Biochemist: The target is a Holliday junction resolvase, with this sequence: MTHEELCEATARKFVQTFALWEVKGKWENPDVITWNSSGRSTIYEIKMSRSDFLADFKKKCRQAENKKAGCKFYYVCYGDFIKKEDVPENWGLIHYINGKFKIIKYPPSDWELRNEDINRDRDLQGEIIMLVNFILCNKYYNQQRYCFNKRYKR

The starting design is a 63-residue minibinder: MKKLIKEYEKTRRKLEKALKKLINLLGSKKKSKEELEKILKEFFKLQREMDKQYREIIKEASQ

This is the structural model for those sequences.
């Protein structure tokens, strides 16, 4: 299974209203971002190896000072090489094993975040630019890096 | 300073509403080109207002 295949599987599994994977943004390129009907977003960062996780974790520790896309955040690993203890307190963790997603740790709930300053620090402009880039590219390049909740899929 | 922060927060709430509208349009089966263009125009207007307000806040905070 490739990194892109797990990004797509993650997006399709956790989409609420709309989702993108392998996203092109202004400052950020999240592996997966989903939005619910209230417009709140969740970021999923896909890790295929522990070495990739450790390298990425080192980079992300410097990012607490700046506005970032996303309301909630998960790591998703192909296997179980990331443990609950490895992830920051405000990040969740999901394992993908034998074709199944298992939530190992939850990030803070929407209720816990409802009055947090993190919503004021959220990069709303960056998220909209991701959507604008998708709209412009999908029209001309026929890209398929999106999904939404379809009623007909029953 | 309080006035600048309130204006920024008001613009940010409008931006949140624009994002919500865009997500619900993209998540629907039928996407109106007219509605999409309207939302995008509103987004770019709000983006310019928010950038200006943010610069004013930073300028005043550095005094």
């Amino acid at each position: 299974m490739t990194h892109e295949e797990l990004c797509e599987a993650t997006a399709r599994k956790f989409v609420q209203t709309f989702a993108l994977w392998e996203v092109k943004g202004k400052w950020e390129n999240p592996d997966v971002i989903t939005w619910n009907s209230s417009g709140r977003s969740t970021i999923y960062e896909i890790k295929m190896s522990r070495s990739d996780f450790l390298a990425d974790f080192k980079k992300k520790c410097r990012q607490a000072e700046n506005k970032k896309a996303g309301c909630k955040f998960y790591y998703v690993c192909y296997g179980d090489f990331i443990k609950k203890e490895d992830v920051p307190e405000n990040w969740g963790l999901i394992h993908y094993i034998n074709g199944k997603f298992k939530i190992i740790k939850y990030p803070p709930s929407d209720w816990e975040l409802r009055n947090e300053d993190i919503n004021r620090d959220r990069d709303l402009q960056g998220e909209i630019i991701m959507l604008v880039n998708f709209i412009l590219c999908n029209k001309y390049y026929n890209q398929q890096r999106y999904c939404f909740n379809k009623r007909y899929k029953r | 300073m309080k006035k600048l922060i309130k204006e920024y927060e008001k613009t940010r709430r409008k931006l949140e509403k624009a994002l919500k509208k865009l997500i619900n349009l993209l998540g629907s089966k039928k996407k109106s080109k007219e509605e999409l263009e309207k939302i995008l125009k509103e987004f770019f207007k709000l983006q310019r207002e928010m950038d200006k307000q943010y610069r004013e806040i930073i300028k005043e905070a550095s005094q």

How does it sit?

Structural biologist: All structures and binding outcomes here are computed, not measured. The binder's first helix lays Leu15, Leu19, Leu22, Ile23 and Leu26 along a hydrophobic stretch of the target that includes Phe18, Trp35, Leu124, Ile128 and Leu131. Binder Tyr8 and Arg12 hydrogen-bond to target loops, while the second helix adds Leu36, Phe43 and Gln47.

Biochemist: The first round mutates the binder with R12K/F43L. Is binding up, down or flat?

Structural biologist: Down, in the prediction. Lys12 forms a salt bridge with target Asp121 but lacks arginine's hydrogen bonds to the backbone of target Asn119, Arg120 and Arg122. Leu43 keeps target Ile128 and loses Ile129. Either loss could matter, and the starting design remains the parent.

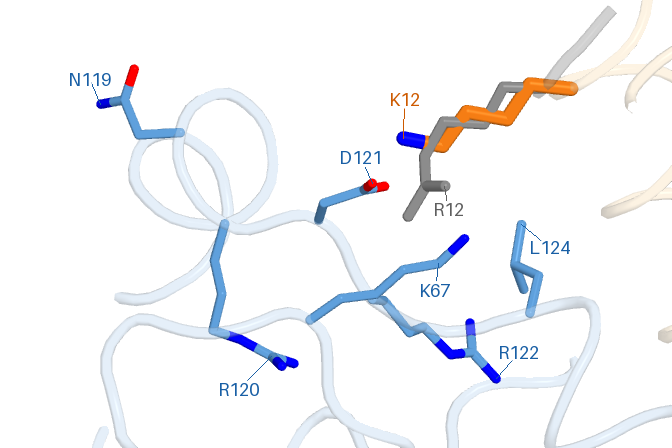
R12K near target Asn119, Arg120, Asp121 and Arg122, with the old side chain gray, the new one orange and the target blue. The close-ups each come from a single predicted structure, whose polar contacts are dashed; the text goes by what most predictions agree on, which may be fewer bonds.

Biochemist: How would you classify E9Q/E16M?

Structural biologist: As neutral for predicted affinity, so the parent stays. Binder Glu9 only grazes target Arg120, and glutamine finds no lasting partner. Met16 keeps glutamate's contact with target Leu124 and adds Gly39, apparently to little effect.

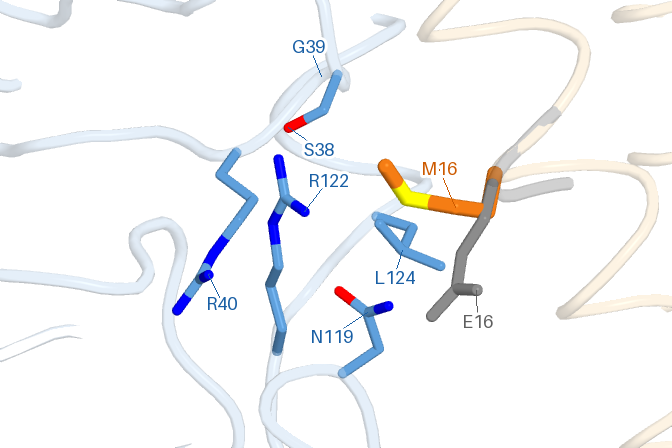
E16M beside target Gly39, Arg40 and Leu124.

Biochemist: Would K20A/G27A compromise the binder's hold?

Structural biologist: Unlikely; the modelled hold tightens, and this becomes the parent. Ala20 rests against target Ser38 as lysine does, and Ala27, like glycine, just brushes target Thr17, Phe18 and Phe148. Those contacts explain little. Alanine favors a helix far more than glycine, which may steady the end of the first helix, but the two mutations share the credit.

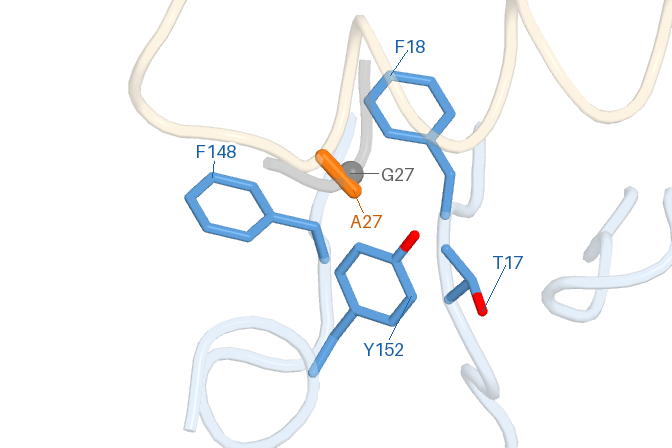
G27A with target Thr17, Phe18 and Phe148.

Biochemist: How do you rate R12F/F43Y?

Structural biologist: Most likely neutral for predicted binding. In this parent, binder Arg12 lies against target Asp117, and phenylalanine adds Ile118 and Leu124. Tyr43 preserves the ring's packing on target Leu124, Gln125 and Ile128 and hydrogen-bonds to the backbone of the first two. The extra contacts bring no net gain, so neither mutation is kept.

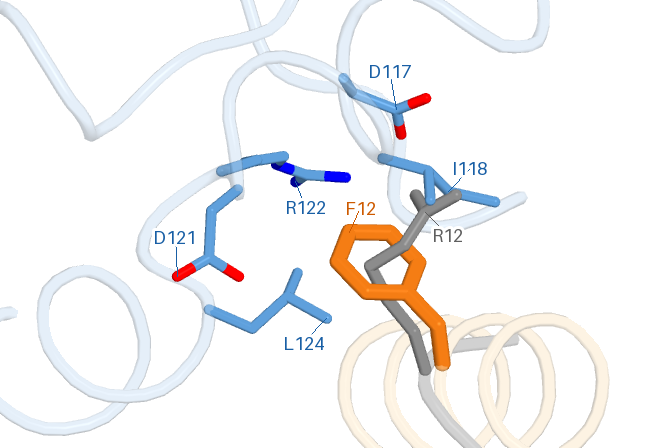
R12F near target Asp117, Ile118 and Leu124.

Biochemist: Which way does binding go with I23Q/F43D?

Structural biologist: Sharply down, with no reliable binding mode predicted. In the parent, binder Ile23 nestles among target Thr17, Phe18, Trp35 and Leu131, while Phe43 covers target Leu124, Gln125 and Ile128. Burying an amide and a carboxylate against these largely nonpolar patches would probably cost hydration with little in return. The parent stands.

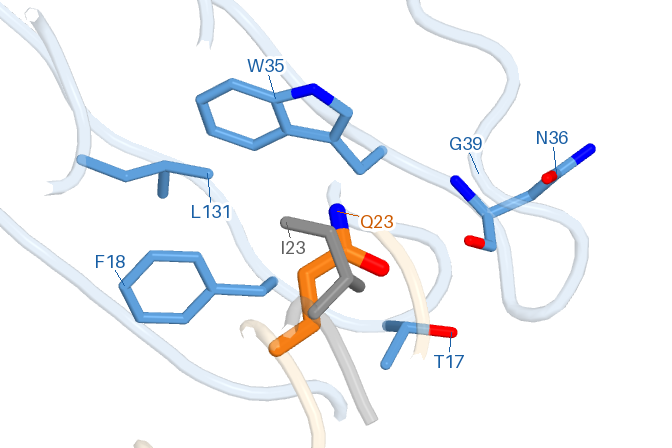
I23Q among target Thr17, Phe18, Trp35 and Leu131.

Biochemist: Is L15A/L22P affinity-enhancing, affinity-reducing or neutral?

Structural biologist: Strongly affinity-reducing, as modelled, and it is dropped. Position 15 only skims target Leu124 with either side chain, and Pro22 still meets target Leu131. Proline lacks a backbone amide hydrogen, however, so it may distort the helix. Binder Asn24 does lose its hydrogen bond to the backbone of target Ser37.

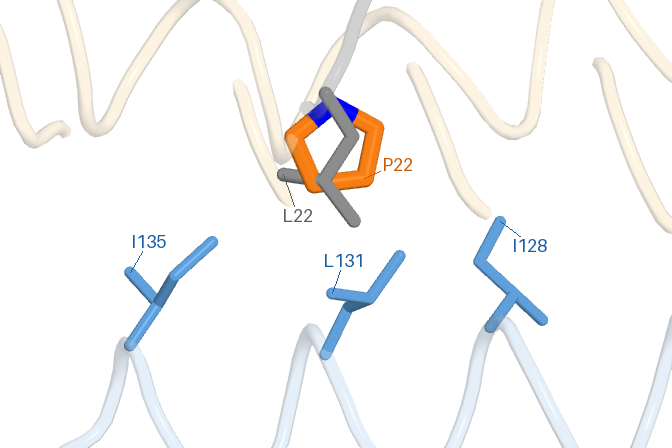
L22P facing target Ile128, Leu131 and Ile135.

Biochemist: Would E9D/K30N loosen the grip?

Structural biologist: Probably not; the predicted grip is firmer, making this the new parent. Where binder Glu9 barely reaches target Ile118, the shorter Asp9 forms a salt bridge with target Arg120, despite sitting near the like-charged Glu116. Binder Arg12 now pairs with that glutamate, and Tyr8 hydrogen-bonds to target Lys67. Loop position 30 has no stable target contact either way. The charge network is a plausible cause, though neither mutation is tested alone.

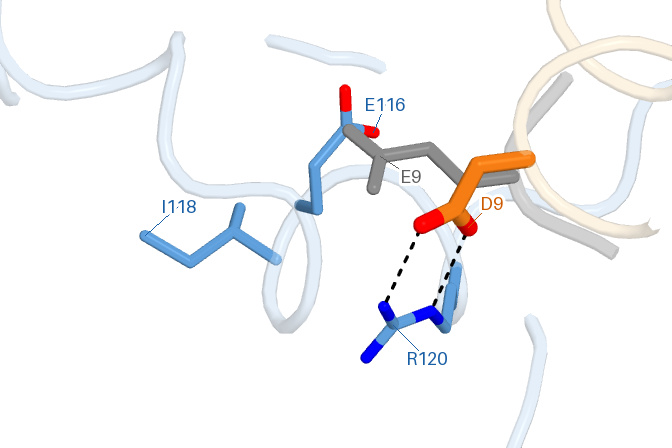
E9D with target Glu116, Ile118 and Arg120.

Biochemist: What is your rating of R13I/E16S?

Structural biologist: Harmful, by the prediction, so the parent holds. Ile13 trades a salt bridge with target Glu116 for contact with Ile118. In this parent, binder Glu16 bridges target Arg40 and Arg122, which the short, uncharged serine cannot do. Binder Arg12 also lets go of target Glu116, suggesting that these charge pairs depend on one another.

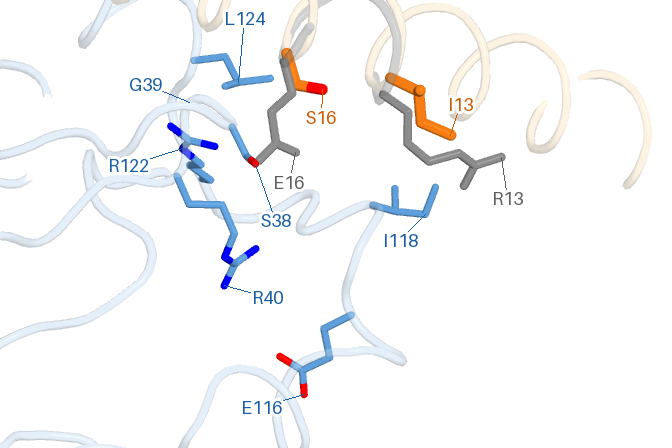
R13I and E16S near target Arg40, Glu116, Ile118 and Arg122.

Biochemist: Up, down or flat for R12N/L19A?

Structural biologist: Far down; the prediction yields no trustworthy complex, and the pair is discarded. Asparagine removes the charge that binder Arg12 offers target Glu116. Alanine removes most of the side chain that binder Leu19 sets against target Trp35 and Ile128. Losing polar and hydrophobic support together may be too much.

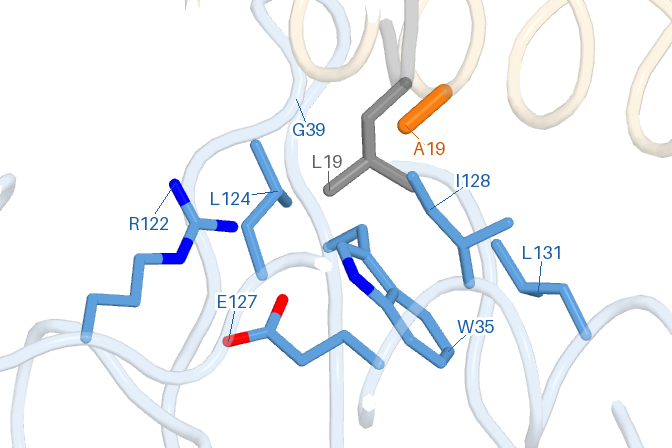
L19A near target Trp35, Ile128 and Leu131.

Biochemist: And how does L19A/A27G classify?

Structural biologist: As severely reducing predicted affinity, again without a dependable placement, so the parent is unchanged. Besides trimming binder Leu19, this replaces Ala27, which now sits against target Thr17 and Phe148 and makes a backbone hydrogen bond with target Arg151. Glycine could make that bond too, but its flexibility may unsettle the geometry.

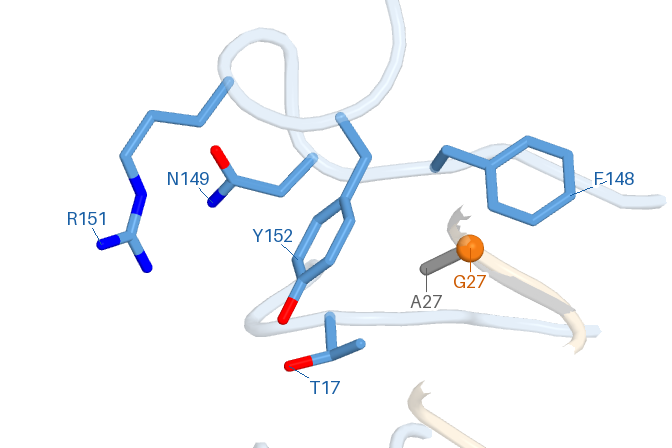
A27G beside target Thr17, Phe148 and Arg151.

Biochemist: Would L15K/L19A weaken the hold?

Structural biologist: Unlikely; the computed hold is about the same, and the parent stays. Lys15 lies against target Leu124, which leucine hardly reaches. Ala19 loses target Trp35 but keeps Ile128 and adds Leu124. So the binder can manage without Leu19 in some settings, perhaps here because lysine's long aliphatic stem supplies packing nearby.

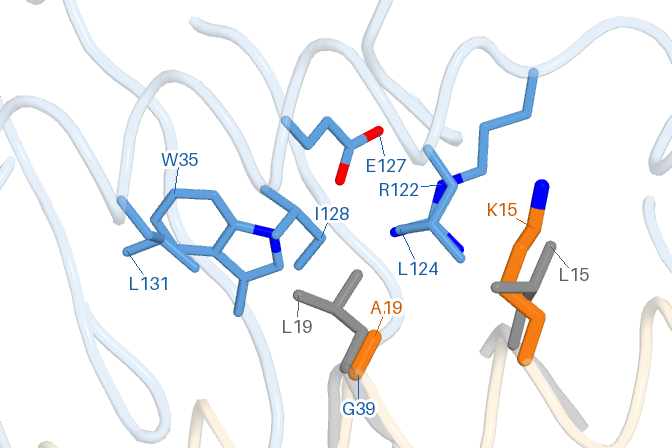
L15K and L19A near target Trp35, Leu124 and Ile128.

Biochemist: How does E7K/R12N rate?

Structural biologist: Probably harmful to predicted binding, and it is set aside. Position 7 has no persistent target partner with either charge. Asn12 hydrogen-bonds to the backbone of target Asn119 but gives up the salt bridge to Glu116, while binder Tyr8 slips off target Arg120. Those losses may contribute, though the charge reversal could also act indirectly.

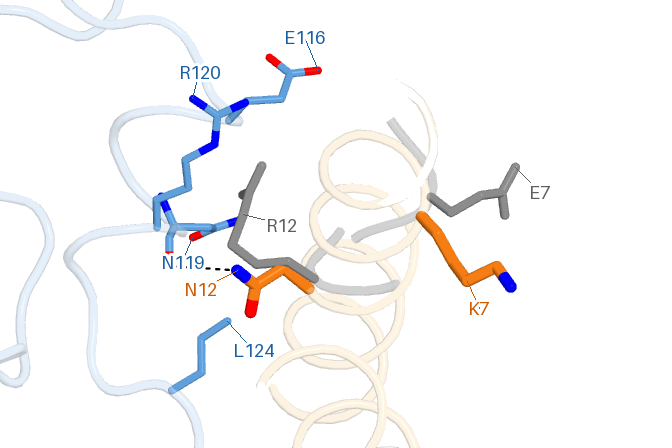
E7K and R12N, with target Glu116, Asn119 and Arg120.

Biochemist: Where does I5P/E16S take binding?

Structural biologist: Down, according to the model, leaving the parent in place. Binder Ile5 has only a glancing contact with target Arg120; proline has none that lasts and may fray the helix. Ser16 again forfeits the bridges to target Arg40 and Arg122. Both serine variants fare worse, which points toward Glu16 without isolating it.

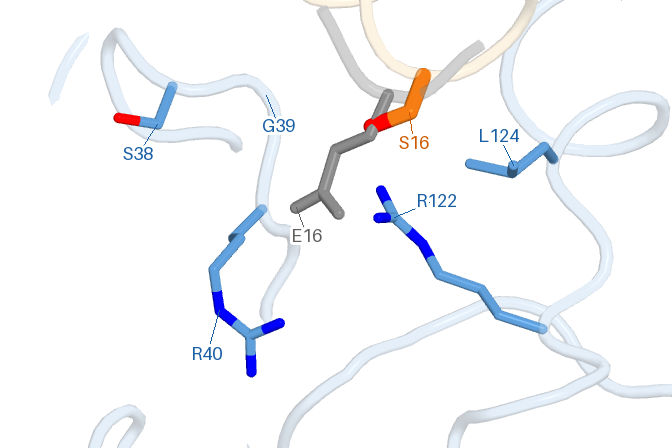
E16S near target Arg40, Arg122 and Leu124.

Biochemist: Which class does R12N/L15K fall into?

Structural biologist: Neutral in predicted affinity, so it is not carried forward. Asn12 loses the bridge to target Glu116 and only brushes its neighbors. Lys15 gains contact with target Leu124, although it approaches the positive Lys67. L15K has now accompanied two mutations that fare badly in other pairings, so it may compensate for them.

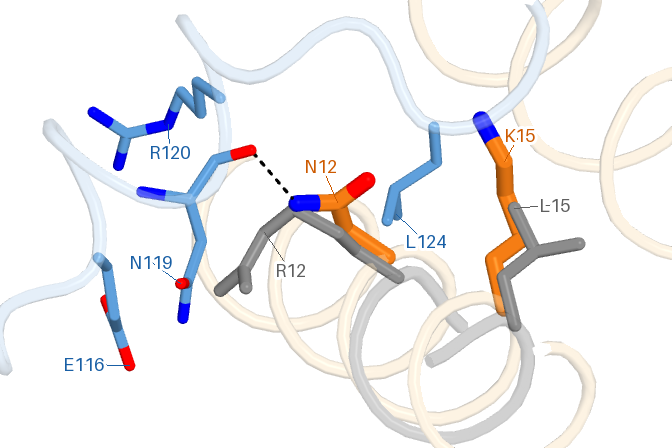
R12N and L15K with target Glu116, Asn119 and Leu124.

Biochemist: Is L15F/E16Y likely to compromise the hold?

Structural biologist: Yes, and badly, the model predicts. Phe15 reaches target Gln125 and Ile128, but Tyr16 exchanges the bridges to target Arg40 and Arg122 for contact with Gly39. Binder Asp9 also moves away from target Glu116. Two bulky rings may displace this part of the helix, and the parent is retained.

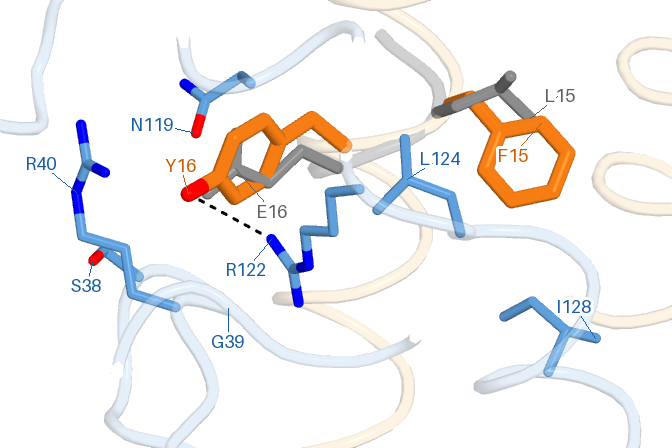
L15F and E16Y near target Gly39, Arg40, Arg122 and Ile128.

Biochemist: How would you rate E16L/Q47W?

Structural biologist: Very harmful to modelled binding, so it is rejected. Leu16 keeps target Leu124 but cannot pair with the arginines. On the second helix, Trp47 adds target Ile128 to glutamine's contact with Gln125, while binder Phe43 loses Gln125. The added hydrophobic bulk seems a poor exchange for charge pairing.

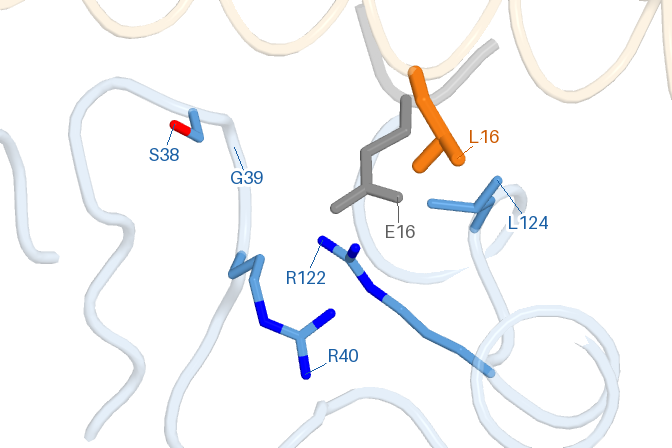
E16L beside target Arg40, Arg122 and Leu124.

Biochemist: Does R12M/A27E send binding up, down or nowhere?

Structural biologist: Steeply down in the prediction, and the parent remains. Met12 leans on target Arg120 and Leu124, and both it and binder Arg13 end up without a bridge to target Glu116. Glu27 keeps target Thr17 and Phe148 and adds Tyr152, but loses the backbone bond to Arg151. A large, charged side chain may fit poorly there.

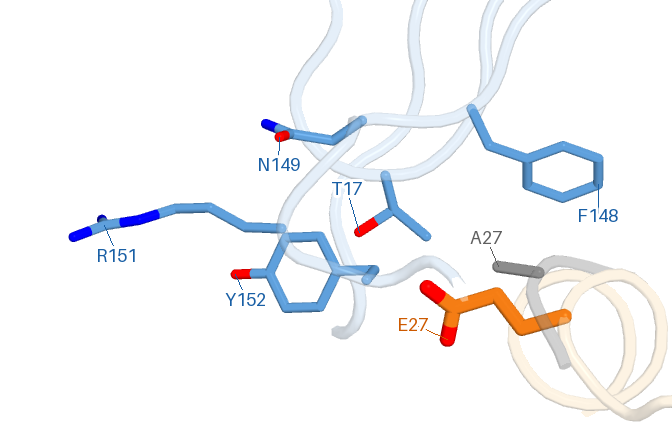
A27E among target Thr17, Phe148, Arg151 and Tyr152.

Biochemist: How do you classify A20K/A27G?

Structural biologist: As greatly reducing predicted affinity. It undoes the earlier alanine pair. Lys20 still meets target Ser38, but Gly27 only grazes target Thr17 and Phe148 and lacks the bond to Arg151. Farther along the helix, binder Arg12 loses its bridge to target Glu116. The alanines may help seat the whole helix, and they stay.

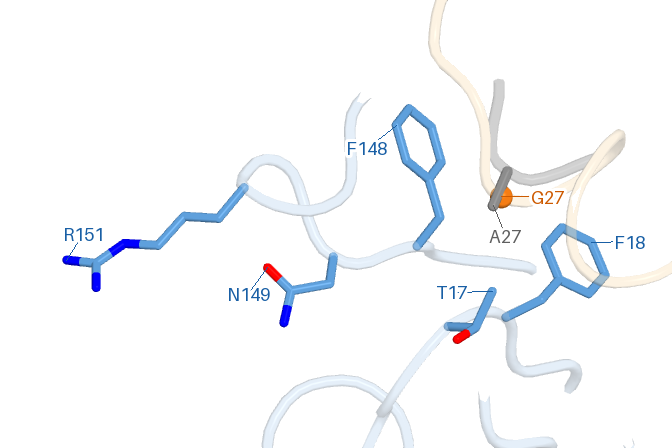
A27G with target Thr17, Phe148 and Arg151.

Biochemist: Which design comes out best overall?

Structural biologist: The one carrying E9D/K20A/G27A/K30N, with a confidently modelled interface and better predicted binding than the start: MKKLIKEYDKTRRKLEKALAKLINLLASKNKSKEELEKILKEFFKLQREMDKQYREIIKEASQ

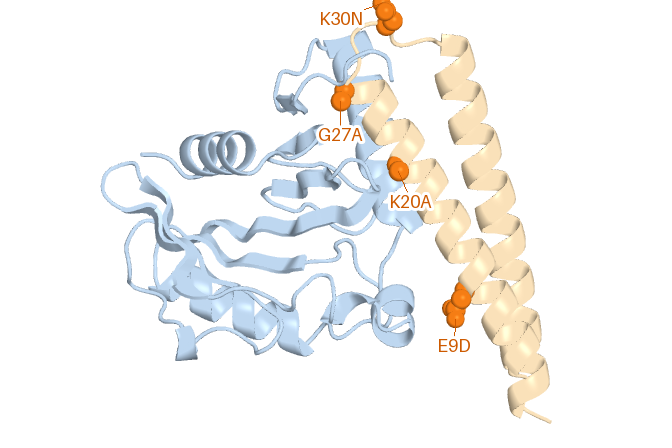
The final complex, with the target pale blue, the binder pale orange and the side chains that differ from the start as orange spheres.

Biochemist: So what does this target want from a binder?

Structural biologist: The predictions favor an unbroken first helix with a hydrophobic middle: Leu19, Leu22, Ile23 and Leu26 against target Phe18, Trp35, Ile128, Leu131 and Ile135, supported by an aromatic residue at binder position 43. Near the helix's end, they favor alanines at 20 and 27, beside target Ser38 and Phe148 respectively.

Toward its beginning, they favor complementary charges: binder Asp9 for target Arg120, binder Arg12 and Arg13 for target Glu116, and binder Glu16 for target Arg40 and Arg122. Positions 12 and 19 tolerate change in some pairings, and 16 accepts methionine in the starting design, before its salt bridges form.

They argue against helix prolines, glycine or glutamate at 27, polar replacements at 23 and 43 together, and giving up Glu16 once it is paired. Because every mutation comes with a partner, these preferences for individual positions remain inferences.